Interviewer: The target is an AlpA family transcriptional regulator from Victivallis, and the site lies in its largely helical N-terminal region.

Target sequence: MIQPKTLDTLIQLATPLVACGALEQSELDELKVAVRQSKEDEGPKFPRLVRIQEAADYLGVSKKAIHDYIKDGKLKRIKFGHRSARITADSIAQFLQDSQK

Starting minibinder: SEDDEEIELIIKILKFLYKKFKDALKKLKKGKGKKRKAIKALLKALIDFFKKLEDQVAKENKELAKIVGAYAKKMEKEVKAALKKADKDDS

The two are predicted to dock like this:
Amino acid sequence: MIQPKTLDTLIQLATPLVACGALEQSELDELKVAVRQSKEDEGPKFPRLVRIQEAADYLGVSKKAIHDYIKDGKLKRIKFGHRSARITADSIAQFLQDSQK
Amino acid sequence: SEDDEEIELIIKILKFLYKKFKDALKKLKKGKGKKRKAIKALLKALIDFFKKLEDQVAKENKELAKIVGAYAKKMEKEVKAALKKADKDDS
């Protein structure tokens, strides 16, 4: 089984090439995206969190609708203090799956 | 399987990075003084990263480790050859 750290080492291989000008930064960014996509296929290791506005923009609804979904238990909120609330990416994904059924 | 897809991705990335290494060799041959020394150091670091990758992969997939090791050996030979030519040009 290929470990995630092996993919990180591949990205480290590109760093000297960028430094010497043989590899463009945009090409390195593309490699990082490809590696990140492969890691995401293995499942999340840390919960990803999204701001309330970002969740609203992504779902195409108002902030009020997001709060209603949280109240109904359809989205999961984590609060970090007075004004720092976030939605778990997993709950957004589950919400979309449930909506498509 | 998932292992085959990830191995194929890694091999594609290795091939791509090797092509870029060849571009860096051209810069090494054209560079002089401090710039050449900087490029030399970067290429040695790259080879060291390939050897580190080989060691990591050897625990996971011996066939992939052989491929990585072959790249590392090839790159070392090419850097040594480029440095020999660069020394002549500096003389």

Designer: All structures and binding outcomes here are computed predictions, not measurements. Each variant is compared with the template, the best design so far.

Interviewer: Which way, if any, is L42N+L46V predicted to move binding?

Designer: Upward, making this the template. The starting binder has no reliable placement. Now, on its second helix, Asn42 rests against target Pro16 and Cys20, and Val46 against target Pro16 and Leu17. Smaller side chains may let this helix settle closer.

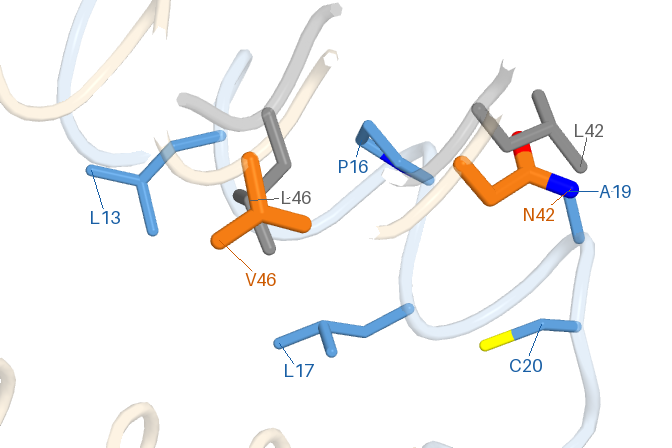
L42N+L46V, with old side chains gray, new ones orange, and target Leu13, Pro16, Leu17, Ala19 and Cys20 blue. Throughout, dashed lines are the polar contacts of just the one model drawn; the text follows the consensus of the predictions, so the two can differ.

Interviewer: Is F49N+L53K+Q56L predicted to be favourable or unfavourable?

Designer: Unfavourable, with no dependable complex. In the template, Phe49 covers target Gln12, Leu13 and Pro16, Leu53 meets target Thr6 and Thr9, and Gln56 hydrogen-bonds to that Thr9. The variant probably sacrifices both nonpolar packing and the hydrogen bond.

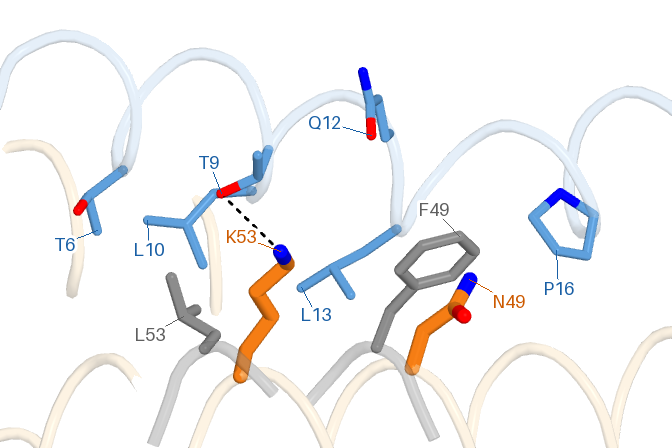
F49N+L53K beside target Thr6, Thr9, Gln12, Leu13 and Pro16.

Interviewer: Does E6K+E60D leave predicted binding unchanged?

Designer: No, it goes up, and both substitutions stay. Binder Glu6 pairs with target Lys39 but sits near the target's like-charged Glu42; Lys6 forms a salt bridge with that glutamate, plausibly relieving repulsion. Binder Asp60 touches target Met1, giving up Glu60's hydrogen bonds to target Gln3 and Thr6.

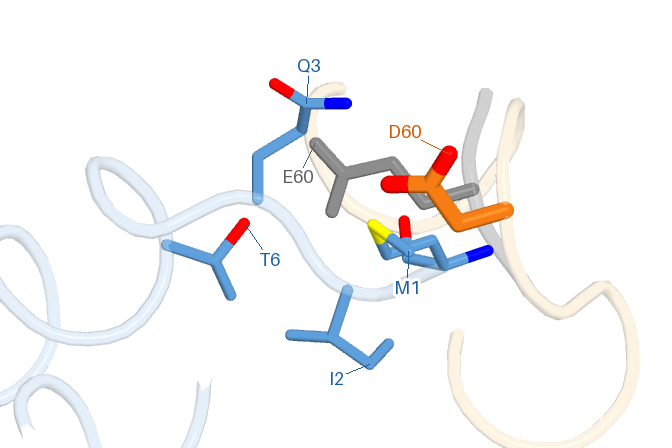
E60D beside target Met1, Ile2, Gln3 and Thr6.

Interviewer: Would you label L9V+I13V a predicted gain, loss or neutral?

Designer: A loss. On the binder's first helix, Leu9 grazes target Ala34 and Ser38, while Val9 contacts just the serine. Binder Val13 keeps isoleucine's partners, target Leu10 and Leu31. The contacts change little, though the two valines together may fill the space less fully.

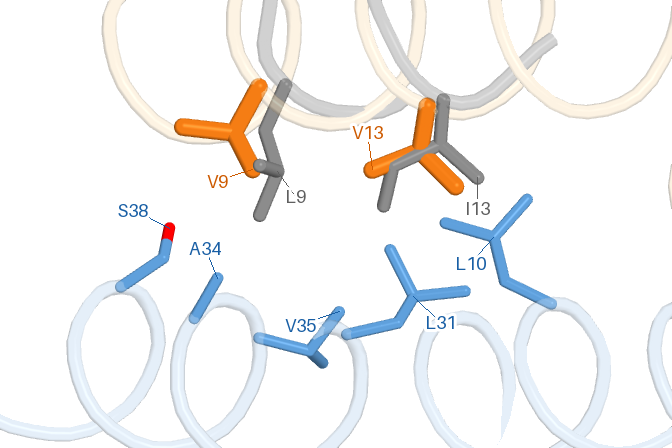
L9V+I13V beside target Leu10, Leu31, Ala34, Val35 and Ser38.

Interviewer: In what direction would L9I+K20E+V46T move modelled binding?

Designer: Sharply downward, leaving no reliable placement. Binder Lys20 forms a salt bridge with target Glu27, which glutamate would likely repel. Binder Thr46 also brings a hydroxyl where valine meets nonpolar target Pro16 and Leu17. No single substitution can take the blame.

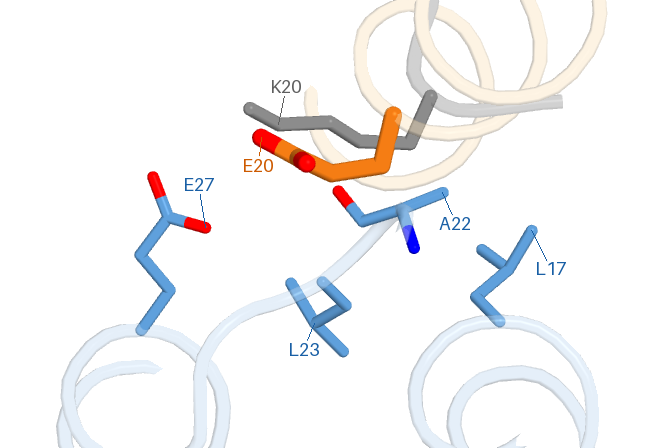
K20E beside target Leu17, Ala22, Leu23 and Glu27.

Interviewer: Is I10V+N42E+D60S favourable or unfavourable in the predictions?

Designer: Neither, so the template stays. Binder Val10 keeps target Leu10 but loses Leu7, binder Glu42 adds target Ala19, and binder Ser60 hydrogen-bonds to the target's Met1 backbone. Small gains and losses may cancel.

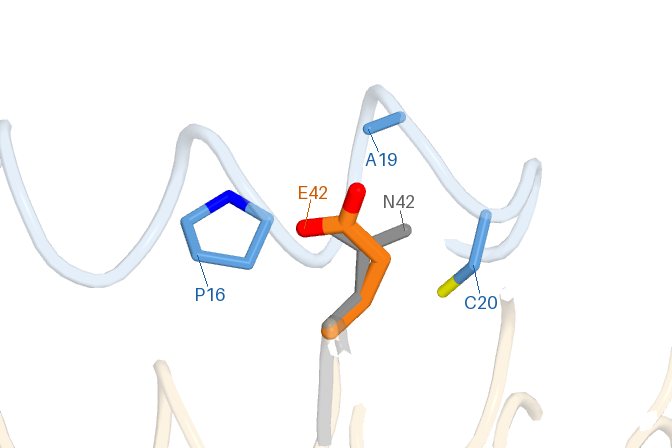
N42E beside target Pro16, Ala19 and Cys20.

Interviewer: Is binding expected to stay unchanged with L9K+I13S+F16L?

Designer: No, it goes down. Binder Ser13 only brushes target Leu10 and Leu31, and binder Leu16 loses phenylalanine's contacts with target Leu23 and Glu27. Binder Lys9 hardly engages. The first helix seems to lose useful nonpolar bulk.

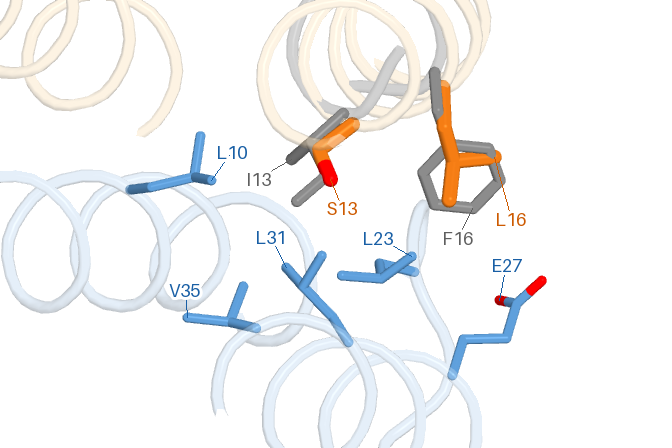
I13S+F16L beside target Leu10, Leu23, Glu27 and Leu31.

Interviewer: Is D3N+E5R+K35R a computed gain, loss or neutral?

Designer: A gain, and the new template, though the contacts explain it poorly. Binder Asn3 retains aspartate's hydrogen bond to the target's Ile2 backbone, binder Arg5 approaches like-charged target Lys45, and binder Arg35 makes no lasting contact. Elsewhere, binder Glu2 gains a hydrogen bond to the target's Glu42 backbone.

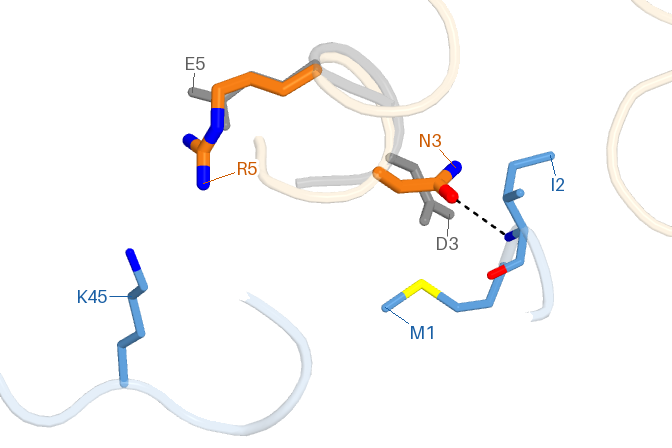
D3N+E5R beside target Met1, Ile2 and Lys45.

Interviewer: Where would N3S+R5K+L53A take predicted binding?

Designer: Downward. Binder Ser3 loses asparagine's hold on target Met1 and Ile2, and binder Lys5 finds no steady partner. Where binder Leu53 lies against target Thr6 and Thr9, alanine only skims Thr9 and Leu10, probably being too short.

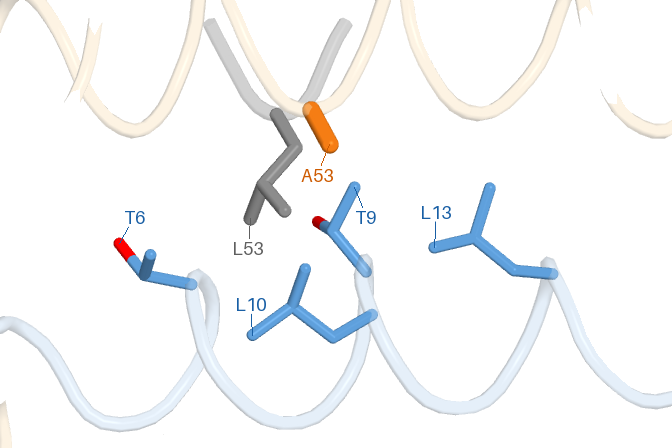
L53A beside target Thr6, Thr9, Leu10 and Leu13.

Interviewer: Does K6V+L53F look favourable or unfavourable for modelled binding?

Designer: Unfavourable. Binder Phe53 adds target Leu10, but binder Val6 cannot keep lysine's salt bridge to target Glu42, and binder Glu2 loses that residue too. Those losses may outweigh the added packing.

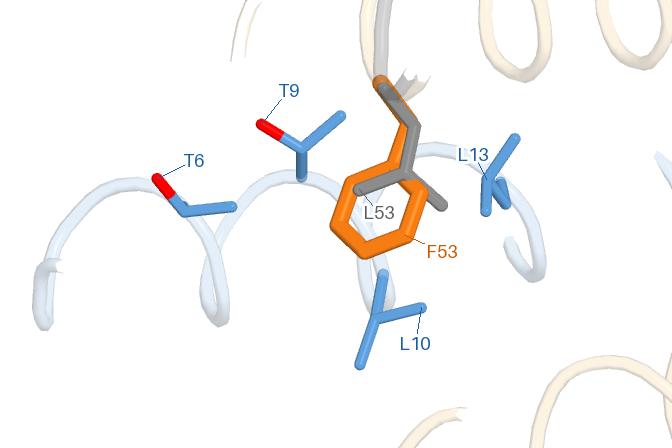
L53F beside target Thr6, Thr9, Leu10 and Leu13.

Interviewer: Does L17A+L64M leave computed binding unchanged?

Designer: No, it falls steeply, and the binder's placement becomes uncertain. Binder Leu17 nestles among target Leu13, Ala14 and Leu17, whereas binder Leu64, on the third helix, only grazes target Ile2. A cavity left by alanine is the likelier cause, although neither change is isolated.

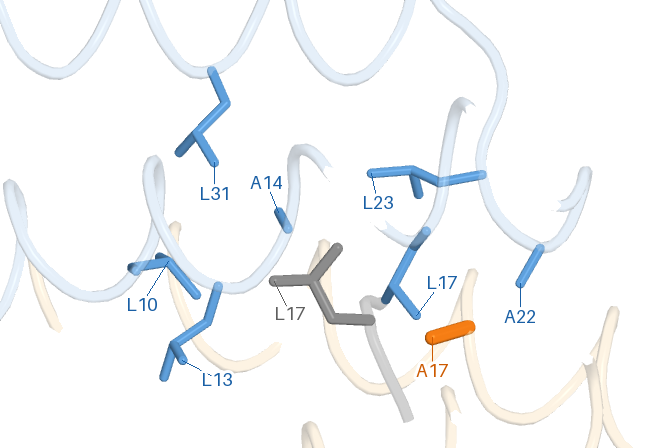
L17A amid target Leu10, Leu13, Ala14, Leu17 and Leu23.

Interviewer: Gain, loss or neutral: what is predicted for L53S+D60E?

Designer: Loss. Binder Glu60 restores hydrogen bonds to target Gln3 and Thr6, but binder Ser53 scarcely reaches target Thr9, Leu10 and Leu13. Binder Ile13 also loses target Leu10 and Leu31. The hydrogen bonds apparently cannot make up for lost packing.

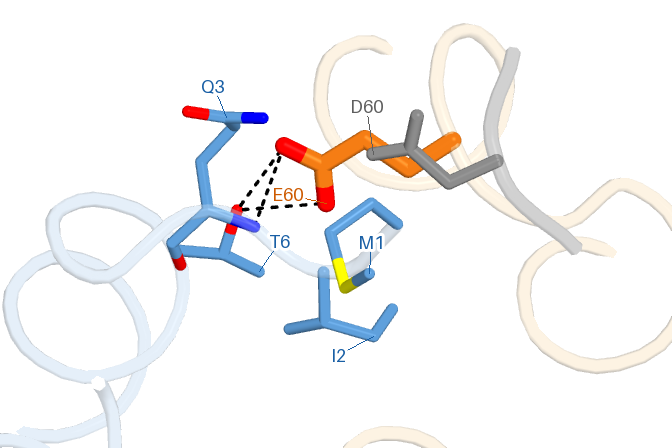
D60E beside target Met1, Ile2, Gln3 and Thr6.

Interviewer: Which way is L9F+I13T+F50L expected to move binding?

Designer: Strongly upward, and all three carry forward. Where binder Leu9 hardly reaches the surface, Phe9 lies against target Leu7, Leu10, Ala34, Val35 and Ser38. Binder Thr13 keeps target Leu10 and Leu31, and binder Leu50 keeps target Leu13. Binder Arg5 gains a salt bridge to target Asp41, while binder Lys6 loses its own to target Glu42. The ring plausibly fills a hydrophobic hollow, but its contribution is not isolated.

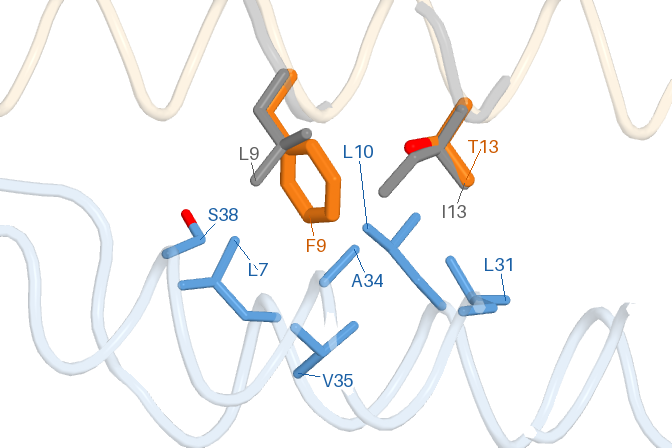
L9F+I13T, with the old binder overlaid on the new pose, beside target Leu7, Leu10, Leu31, Ala34, Val35 and Ser38.

Interviewer: Is the prediction for I39T+L53F favourable or unfavourable?

Designer: Very unfavourable. Binder Ile39 rests on target Cys20, which threonine only brushes, and binder Ala24 loses that cysteine too. Binder Phe53 adds target Thr6 and Leu10, while binder Ile10 loses the latter. Looser packing around the cysteine may contribute.

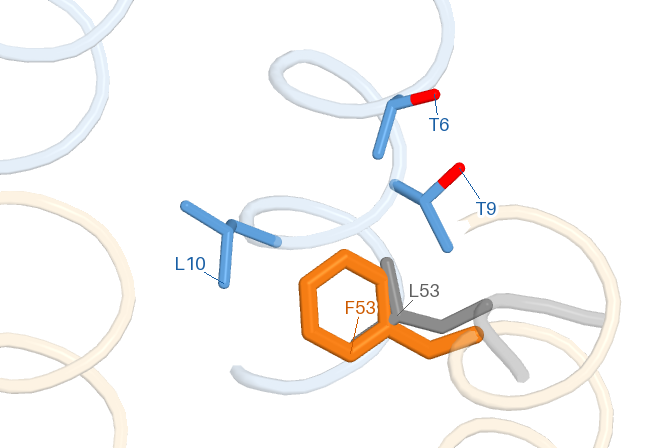
L53F beside target Thr6, Thr9 and Leu10.

Interviewer: Does R5V+F16H+V46I leave predicted binding unchanged?

Designer: No, it goes down. Binder Val5 loses arginine's salt bridge to target Asp41, and binder His16 trades phenylalanine's packing against target Leu23 for a hydrogen bond to target Glu27. Binder Ile46 keeps valine's partners, target Leu13, Pro16 and Leu17. The lost charge pair and nonpolar contact seem the likelier costs.

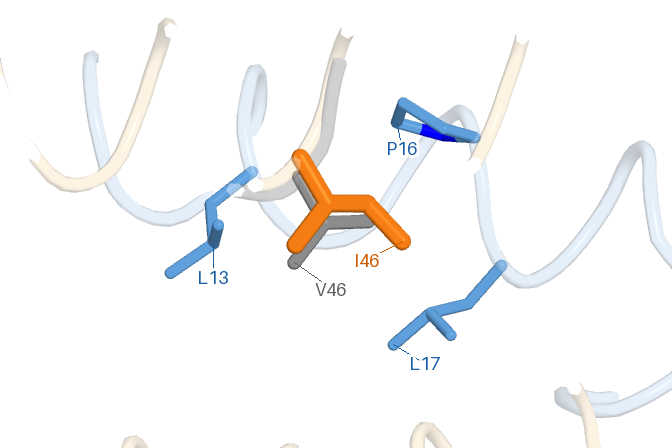
V46I beside target Leu13, Pro16 and Leu17.

Interviewer: How would you label K27L+L53F for modelled binding: gain, loss or neutral?

Designer: Roughly neutral, so the template stays. Binder Leu27 keeps target Gly21 and adds Ala22, while binder Phe53 again gains target Leu10 as binder Ile10 loses it. Phenylalanine can thus be tolerated, which casts suspicion on the threonine in I39T+L53F.

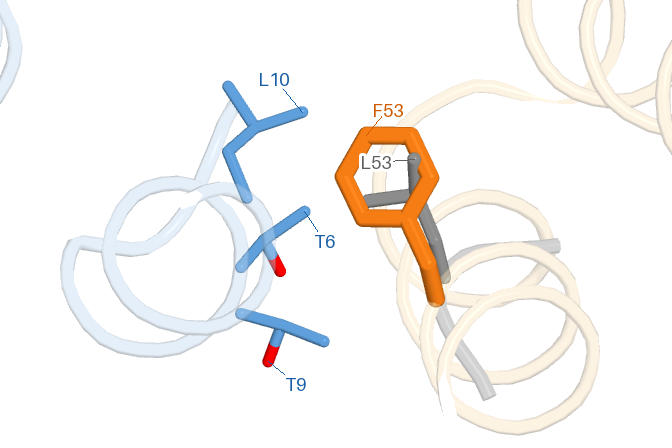
L53F with target Thr6, Thr9 and Leu10.

Interviewer: In what direction, if any, would E2A+F21L+A45G move predicted binding?

Designer: Upward, and it becomes the template. Binder Leu21 sits against target Leu17, which phenylalanine only grazes. Binder Ala2 touches target Asp41 and Gly43 without glutamate's hydrogen bond. Binder Gly45 gives up target Pro16, which binder Phe49 picks up. Smaller residues may allow a closer fit.

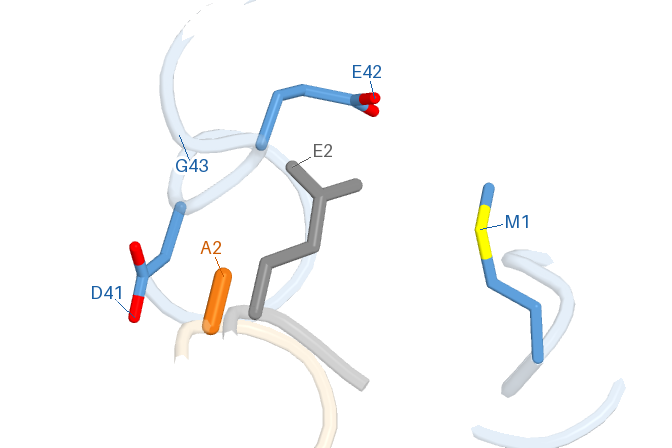
E2A beside target Met1, Asp41, Glu42 and Gly43.

Interviewer: Which design comes out best?

Designer: That last template, which is predicted to bind far better than the start and has a confidently modelled interface. It carries E2A+D3N+E5R+E6K+L9F+I13T+F21L+K35R+L42N+A45G+L46V+F50L+E60D.

Final sequence: SANDRKIEFIIKTLKFLYKKLKDALKKLKKGKGKRRKAIKANLKGVIDFLKKLEDQVAKDNKELAKIVGAYAKKMEKEVKAALKKADKDDS

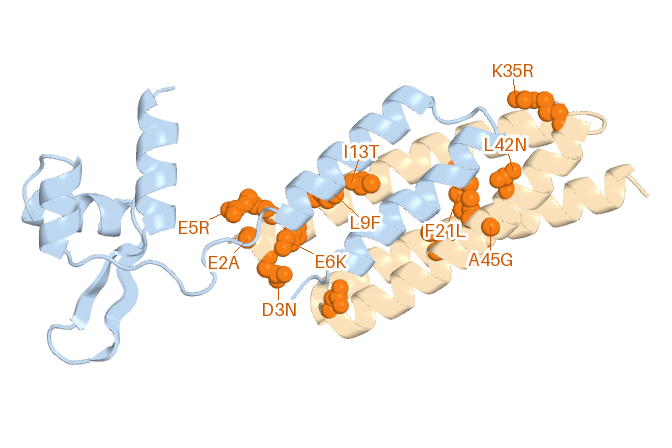
The whole final complex, with the target pale blue, the binder pale orange and side chains that differ from the start as orange spheres.

Interviewer: What does this target want from a binder?

Designer: The predictions favour two helices covering its leucine-rich surface with well-fitted nonpolar side chains. On the binder's first helix, that means an aromatic ring at 9, phenylalanine at 16 and leucines at 17 and 21; threonine serves at 13 alongside Phe9. On the second, Ile39 meets target Cys20, while Val46, Phe49, Leu50 and Leu53 follow the target helix from Thr9 to Leu17. Bigger is not always better, since leucine at 21 and 50 and valine at 46 all replace larger residues in improved variants.

Around that core, the models favour positive charges at binder 5 and 20, facing target Asp41 and Glu27, and lysine over glutamate at binder 6. Binder Asn3, Gln56 and Asp60 supply hydrogen bonds near the target's N-terminus.

The changes to avoid are alanine at binder 17, alanine, serine or lysine at 53, an acid at 20, and polar replacements at 39, 46 or 49. Each comes with other substitutions, so these preferences remain inferences from the predicted complexes.